Q: What is the target?

A: It is an MPN domain-containing protein from Bombilactobacillus, or possibly one domain of it.

Q: Here is the target sequence: MEIREKINHFGPASMTTEQLFMLIIGSGTKQYPVEQIVQQLAYRSKNFTDLAALNAQTLLQIPGIGQANQGRILALLELMQRLKTCQWLPLQQPVAKNTIVQHLVTKYSGYQQEELMGFFLDVNQSLLAEKILFRGTLTMATVHPREIIKTALMLPCVSLVIAHNHPSGNLAPSQADLMFTQRLQSCCQLFNLNLLDHLIIGQDDFLSFQDRGLL

And here is the starting design, a 70-residue minibinder: GLEDIKEFMRKMLDFLMNFGSKEEKKFIGKAGMDRLKRYFTLRADSEEEKQAIVKAGNDILADFNAKVDQ

Co-folded model of the target and the binder:
Amino acid sequence: MEIREKINHFGPASMTTEQLFMLIIGSGTKQYPVEQIVQQLAYRSKNFTDLAALNAQTLLQIPGIGQANQGRILALLELMQRLKTCQWLPLQQPVAKNTIVQHLVTKYSGYQQEELMGFFLDVNQSLLAEKILFRGTLTMATVHPREIIKTALMLPCVSLVIAHNHPSGNLAPSQADLMFTQRLQSCCQLFNLNLLDHLIIGQDDFLSFQDRGLL
Amino acid sequence: GLEDIKEFMRKMLDFLMNFGSKEEKKFIGKAGMDRLKRYFTLRADSEEEKQAIVKAGNDILADFNAKVDQ
Repeated sequence: MEIREKINHFGPASMTTEQLFMLIIGSGTKQYPVEQIVQQLAYRSKNFTDLAALNAQTLLQIPGIGQANQGRILALLELMQRLKTCQWLPLQQPVAKNTIVQHLVTKYSGYQQEELMGFFLDVNQSLLAEKILFRGTLTMATVHPREIIKTALMLPCVSLVIAHNHPSGNLAPSQADLMFTQRLQSCCQLFNLNLLDHLIIGQDDFLSFQDRGLL
Repeated sequence: GLEDIKEFMRKMLDFLMNFGSKEEKKFIGKAGMDRLKRYFTLRADSEEEKQAIVKAGNDILADFNAKVDQ
């Protein structure tokens, strides 16, 4: 039975992981049938247990992968990562630092991209918003306090916590982390907003700027 | 005192002068000034001081908005 007929007749739960990837890729080439391409994906990902090993560089090494099916595979992998990390803290409830830390340690487990998060709090330290502020490594050229201030001023926000992950697991703040935090603190003070903490999230641990006297 | 409050208000708006579009400057400037007026009036010792803080904030914001429009 052809895999497109199988999924329509019996549904996607009847399919193996390889068959699902065959449907997503569509067709291979005369030299490299889709089955062979998917076998290479399985090999490089330890039978689909380590999907992080599948990235733009490793996909280019697989014969039969061209621009179109590479894009579909990368888009699928990105959606799967977003679903893994789509849990958000409940709004309009008090939130403690340890709750934010536990949440982010879970969110960033195995996540390889640096990301800056913001937690905007009211006078009771209840969570008004949780937002992705920036994706990428912090530098002086990428610091944009105006967007953080603008977001806070649209809310009955009194204080905020920022956090970012180090995929390496190294918790030591970089010079850029220190300079960004000082700049953001200065901006917050001008608007009478309280920057409560900056958290650096490692593999299963964290560093708090507040705890280290860096705030 | 009132002059320290005015200086704080001006510093906040001076920071915004090189900050985004004219529309962003005016939006953030008004929202920031409204926040500062609430903060300082809650801590004021008299009704006269509260009224002076509000007037100063309004006057300083008006001057800022005029500069932004230039």

Where does it sit?

A: Against a mostly helical site, where the target presents positively charged R146 and K150, hydrophobic L153, M154, L190 and F191, and the loop residues C157, N192 and L193. All structures and binding effects here are computer predictions, not measurements.

Q: The starting design is the current lead. Its M12 and F15, in helix 1, both rest on target L190 and F191, and F15 also reaches C187. What's M12→S/F15→I likely to do to binding?

A: Likely diminish it. No reliable pose emerges. The smaller side chains probably cover this hydrophobic patch less well, though their effects can't be separated.

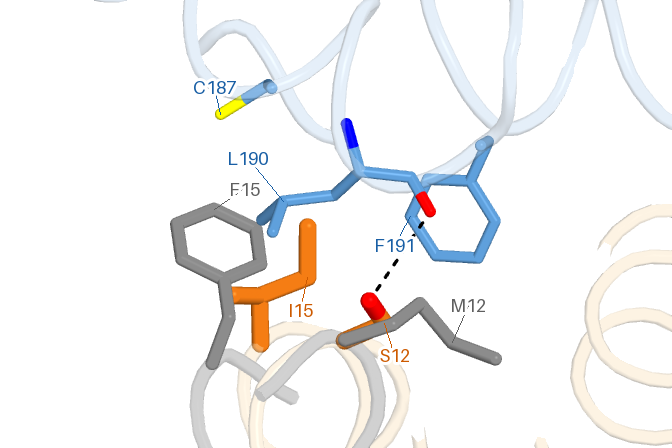
M12→S/F15→I, with old side chains in gray, new ones in orange, and target C187, L190 and F191 in blue. Only one of the repeated predictions is pictured each time, with dashes for its possible hydrogen bonds; some don't hold up in repeat predictions, and the text doesn't count them.

Q: Binder R35, in helix 2, hydrogen-bonds to the backbone of target C157, F191 and N192 and lies against L153 and L193. Would you expect R35→I to help engagement?

A: No, it should hinder it. The variant's placement is uncertain, but an isoleucine side chain cannot donate those hydrogen bonds, which may explain the loss.

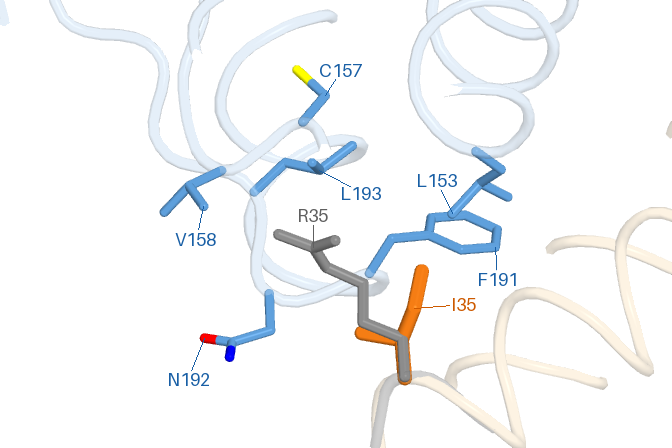
R35→I, laid onto the earlier pose, near target C157, F191 and N192.

Q: F19→V/R35→G replaces that arginine along with a binder loop residue that leans on target R146. What is the net effect?

A: A predicted net loss, with no dependable pose. Glycine removes the arginine's bonding group and may loosen the helix, while valine may fall short of R146.

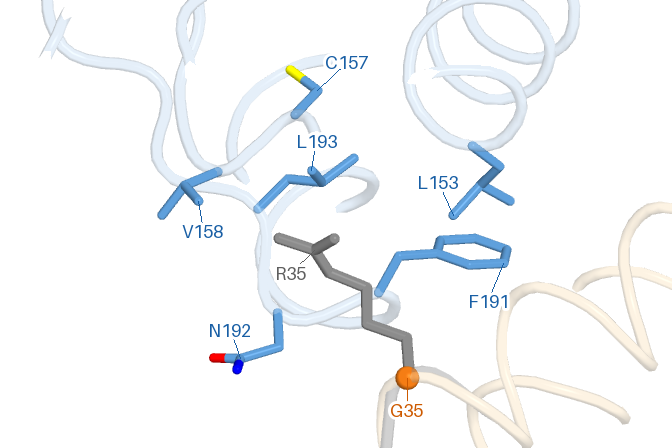
R35→G, laid onto the earlier pose, near target C157, F191 and N192.

Q: Binder K11, in helix 1, only grazes target L190. Is the binder worse after K11→D?

A: Yes, it is predicted to bind worse, and it can't be placed reliably. So slight an original contact doesn't explain the loss.

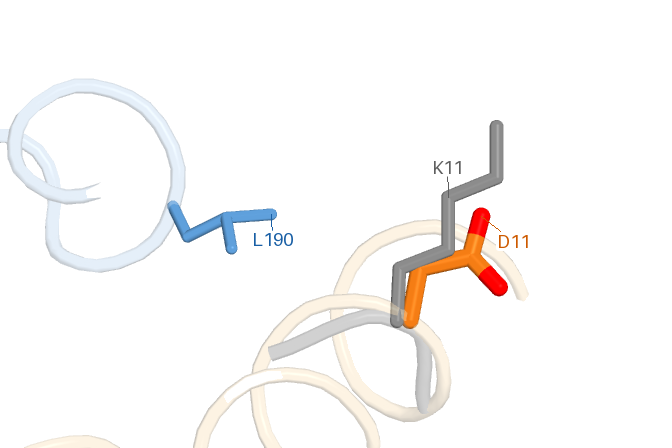
K11→D, laid onto the earlier pose, beside target L190.

Q: Binder L16, in helix 1, touches target F191, and binder F27, in helix 2, touches target M154. Would you label L16→E/F27→Y gain, loss or neutral?

A: A predicted loss, with the new contacts uncertain. A charge against F191 is plausibly costly, but the tyrosine may contribute too.

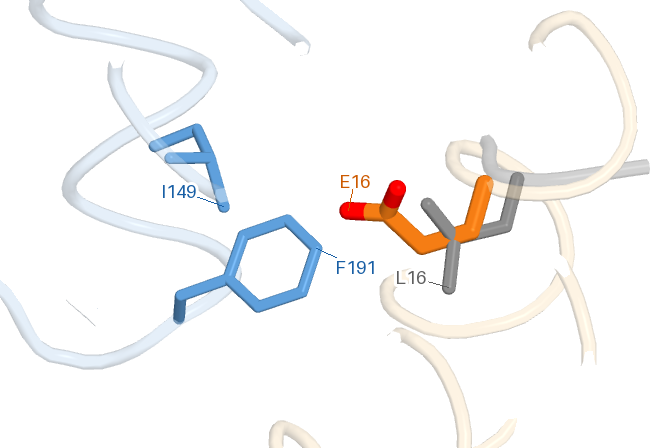
L16→E, laid onto the earlier pose, near target I149 and F191.

Q: Binder I28, in helix 2, sits against target K150 and F191. Quick check on I28→Y: gain, loss or wash?

A: A predicted gain, making this variant the current lead. Y28 lies against target K150 and L153. Binder F19 now reaches K150, and binder R35 and L36 meet F191. Binder A31 loses contact with L153, and binder E24 is no longer near the target's like-charged E147. The larger ring may settle the whole interface into a better fit.

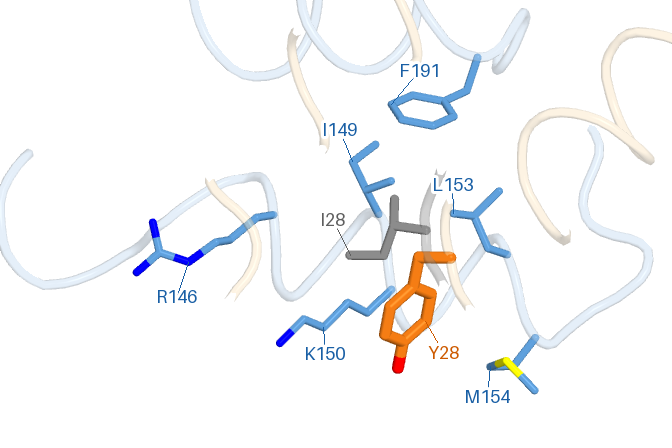
I28→Y among target K150, L153, M154 and F191.

Q: With Y28 carried forward, binder F27 still rests on target M154. What's F27→Y alone likely to do?

A: Likely diminish binding. Y27 keeps the M154 contact, but binder R35 loses its hydrogen bond to target N192. The added hydroxyl may nudge helix 2 out of position.

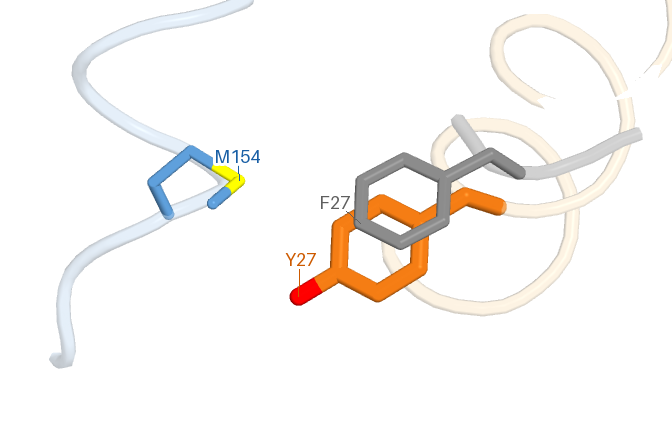
F27→Y beside target M154.

Q: Binder F19 touches target R146 and K150, and binder E24, in helix 2, forms a salt bridge with K150. Would you expect F19→Y/E24→N to help?

A: No, it should hinder engagement severely. There is no trustworthy pose. Neutral asparagine cannot keep the salt bridge, a plausible cause, though the tyrosine could share the blame.

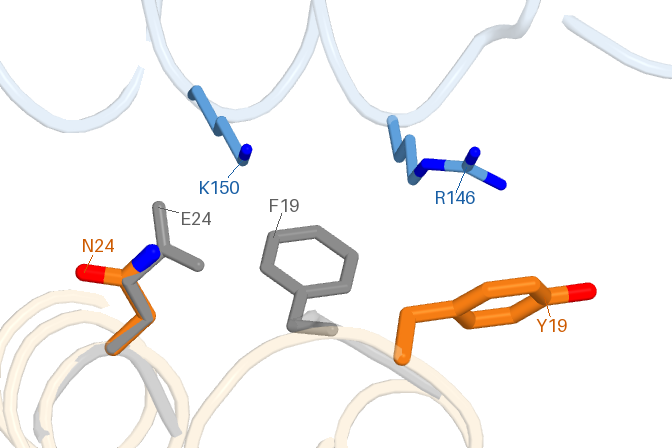
F19→Y/E24→N, laid onto the earlier pose, near target R146 and K150.

Q: R35→K keeps the positive charge where the binder bonds to the backbone of target C157, F191 and N192. What is the net effect?

A: A large predicted loss, with no convincing placement. Charge alone seems insufficient: arginine's longer side chain and flat guanidinium group can bridge backbone carbonyls in a way lysine's amine probably can't.

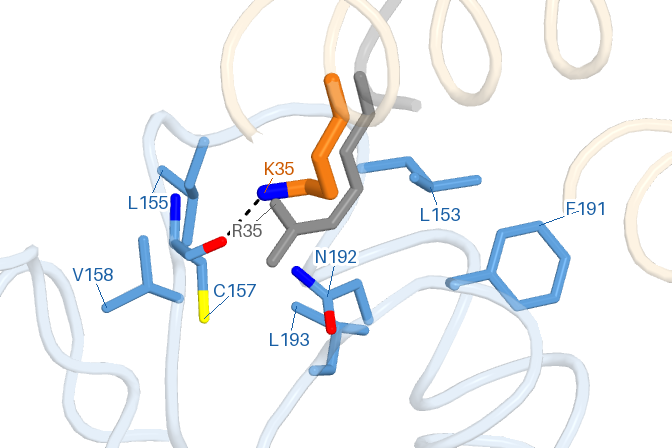
R35→K near target C157, F191, N192 and L193.

Q: Binder F8, in helix 1, rests on target L190, while binder A62, in helix 3, has no lasting target contact. Is the binder worse after F8→H/A62→N?

A: No, it is predicted to bind far better, and both substitutions enter the current lead. H8 still touches target L190 and adds hydrogen bonds to the backbone of Q189 and L190, while binder L36 gains contact with target N192. N62 stays off the interface. Histidine's bonding is the likelier explanation, but neither substitution is tested alone.

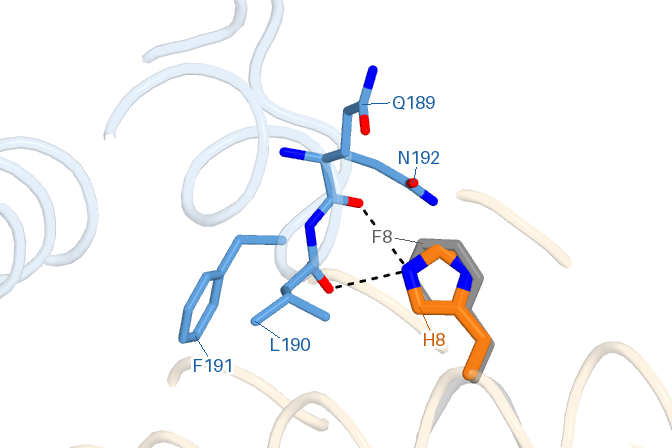
F8→H near target Q189, L190, F191 and N192.

Q: Binder K11 brushes target L190, and binder F40, in helix 2, brushes target N192. Is K11→I/F40→V gain, loss or neutral?

A: A large predicted loss. I11 settles on L190, V40 has no stable contact, and binder Y28 picks up target M154. However, binder H8 loses its bond to target Q189, and binder L36 leaves F191 and N192. The new packing seems to come at the expense of more useful contacts.

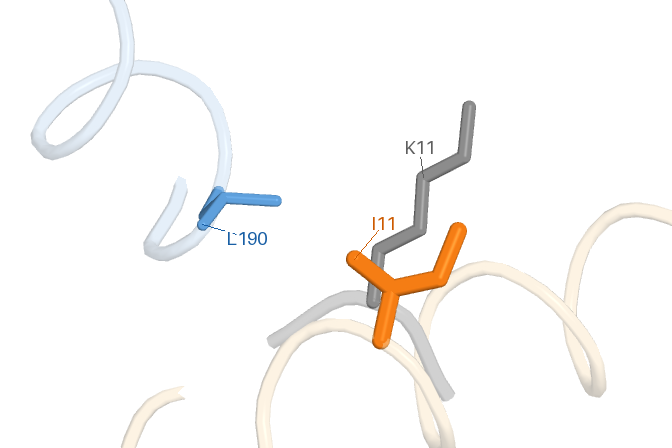
K11→I beside target L190.

Q: F19→Y/F40→W enlarges the binder's ring on target R146 and K150 and the one skimming N192. Gain, loss or wash?

A: A computed loss. Y19 keeps R146 but loses K150, and W40 finds no steady partner. Binder Y28 gains target M154, but binder M12 and L36 lose L190 and N192, respectively. Either bulkier ring might disturb the fit.

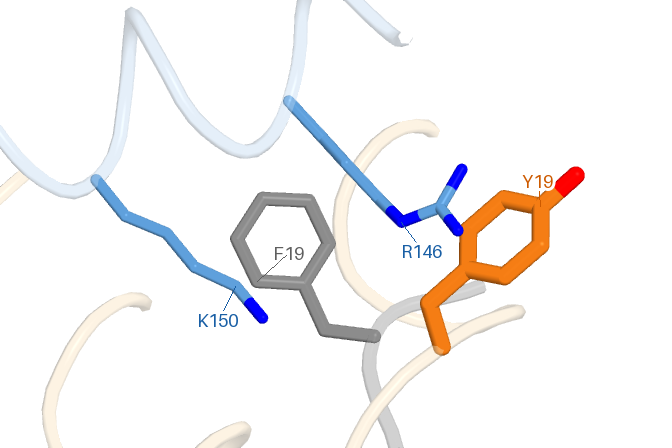
F19→Y near target R146 and K150.

Q: Binder G20, in a loop, makes no consistent contact, while Y28 lies on target K150 and L153. What's G20→Q/Y28→E likely to do?

A: Likely diminish binding greatly. Q20 remains unengaged, and E28 touches K150 and L153 without forming a salt bridge. Binder A31 regains L153, but binder F19 loses K150 and R35 loses its packing against F191. Glutamate may replace the ring's broad surface poorly, and losing glycine may strain the loop.

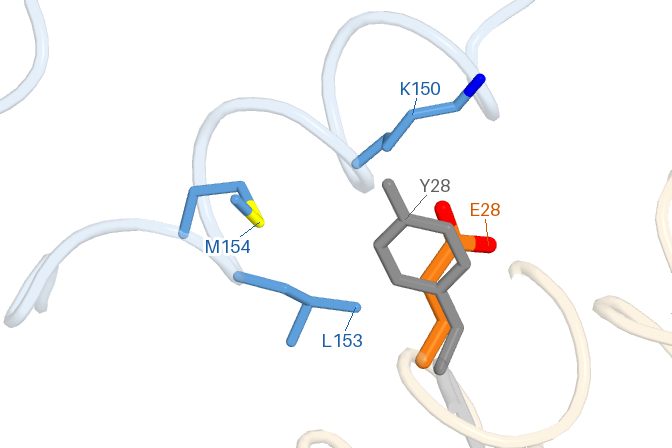
Y28→E near target K150, L153 and M154.

Q: Binder H8 bonds to the backbone of target Q189 and L190, and binder E24 pairs with target K150. Would you expect H8→N/E24→Y to help?

A: No, it should hinder engagement badly. N8 makes only glancing contact with Q189 and L190, and Y24 lies against K150 with no charge to pair. Losing polar interactions at both positions probably explains it, in unknown shares.

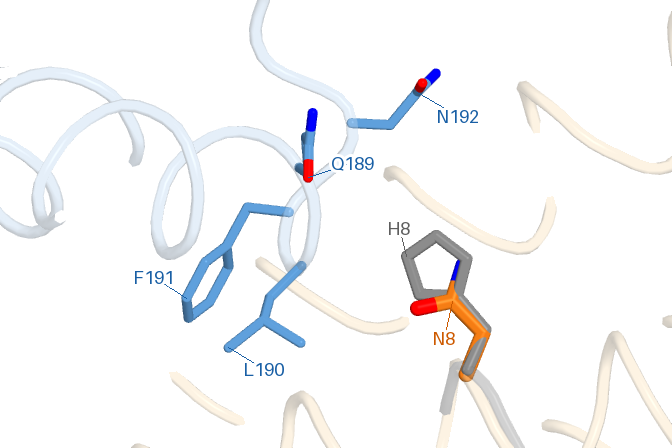
H8→N near target Q189, L190, F191 and N192.

Q: Binder A31, in helix 2, scarcely reaches target L153. What is the net effect of A31→L?

A: A predicted net gain, so this variant becomes the current lead. L31 packs against L153, suggesting that the longer hydrophobic side chain fills space alanine leaves open.

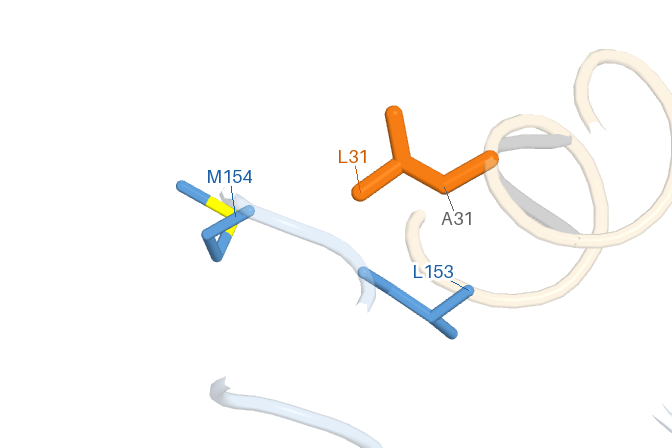
A31→L, with the old binder laid onto the new pose, near target L153 and M154.

Q: Which design is best overall?

A: The one carrying F8→H/I28→Y/A31→L/A62→N. It is predicted to bind far better than the start, with a confidently modelled interface.

Its sequence is: GLEDIKEHMRKMLDFLMNFGSKEEKKFYGKLGMDRLKRYFTLRADSEEEKQAIVKAGNDILNDFNAKVDQ

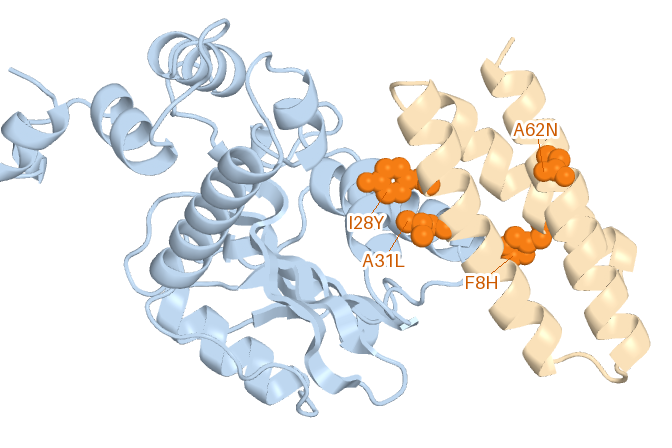
The final complex, with the target pale blue, the binder pale orange and side chains that differ from the start as orange spheres.

Q: What does this target want from a binder?

A: The predictions favor hydrophobic packing held in place by precise polar contacts. Binder M12, F15, L16 and L36 cover the target patch around L190 and F191. Binder F19 lays its ring on target R146 and K150, while binder F27, Y28 and L31 supply large aromatic or aliphatic surfaces for target K150, L153 and M154.

Among the binder's polar residues, they favor arginine at 35 for bonding to the target's backbone. Histidine at 8, also bonding to backbone, and glutamate at 24, opposite target K150, look valuable too, though that evidence comes from paired substitutions.

They disfavor replacing binder R35, even with lysine, and placing aspartate at 11 or tyrosine at 27. Paired substitutions also caution against shrinking 12 and 15, putting glutamate at 16 or 28, and replacing the phenylalanines at 19 and 40.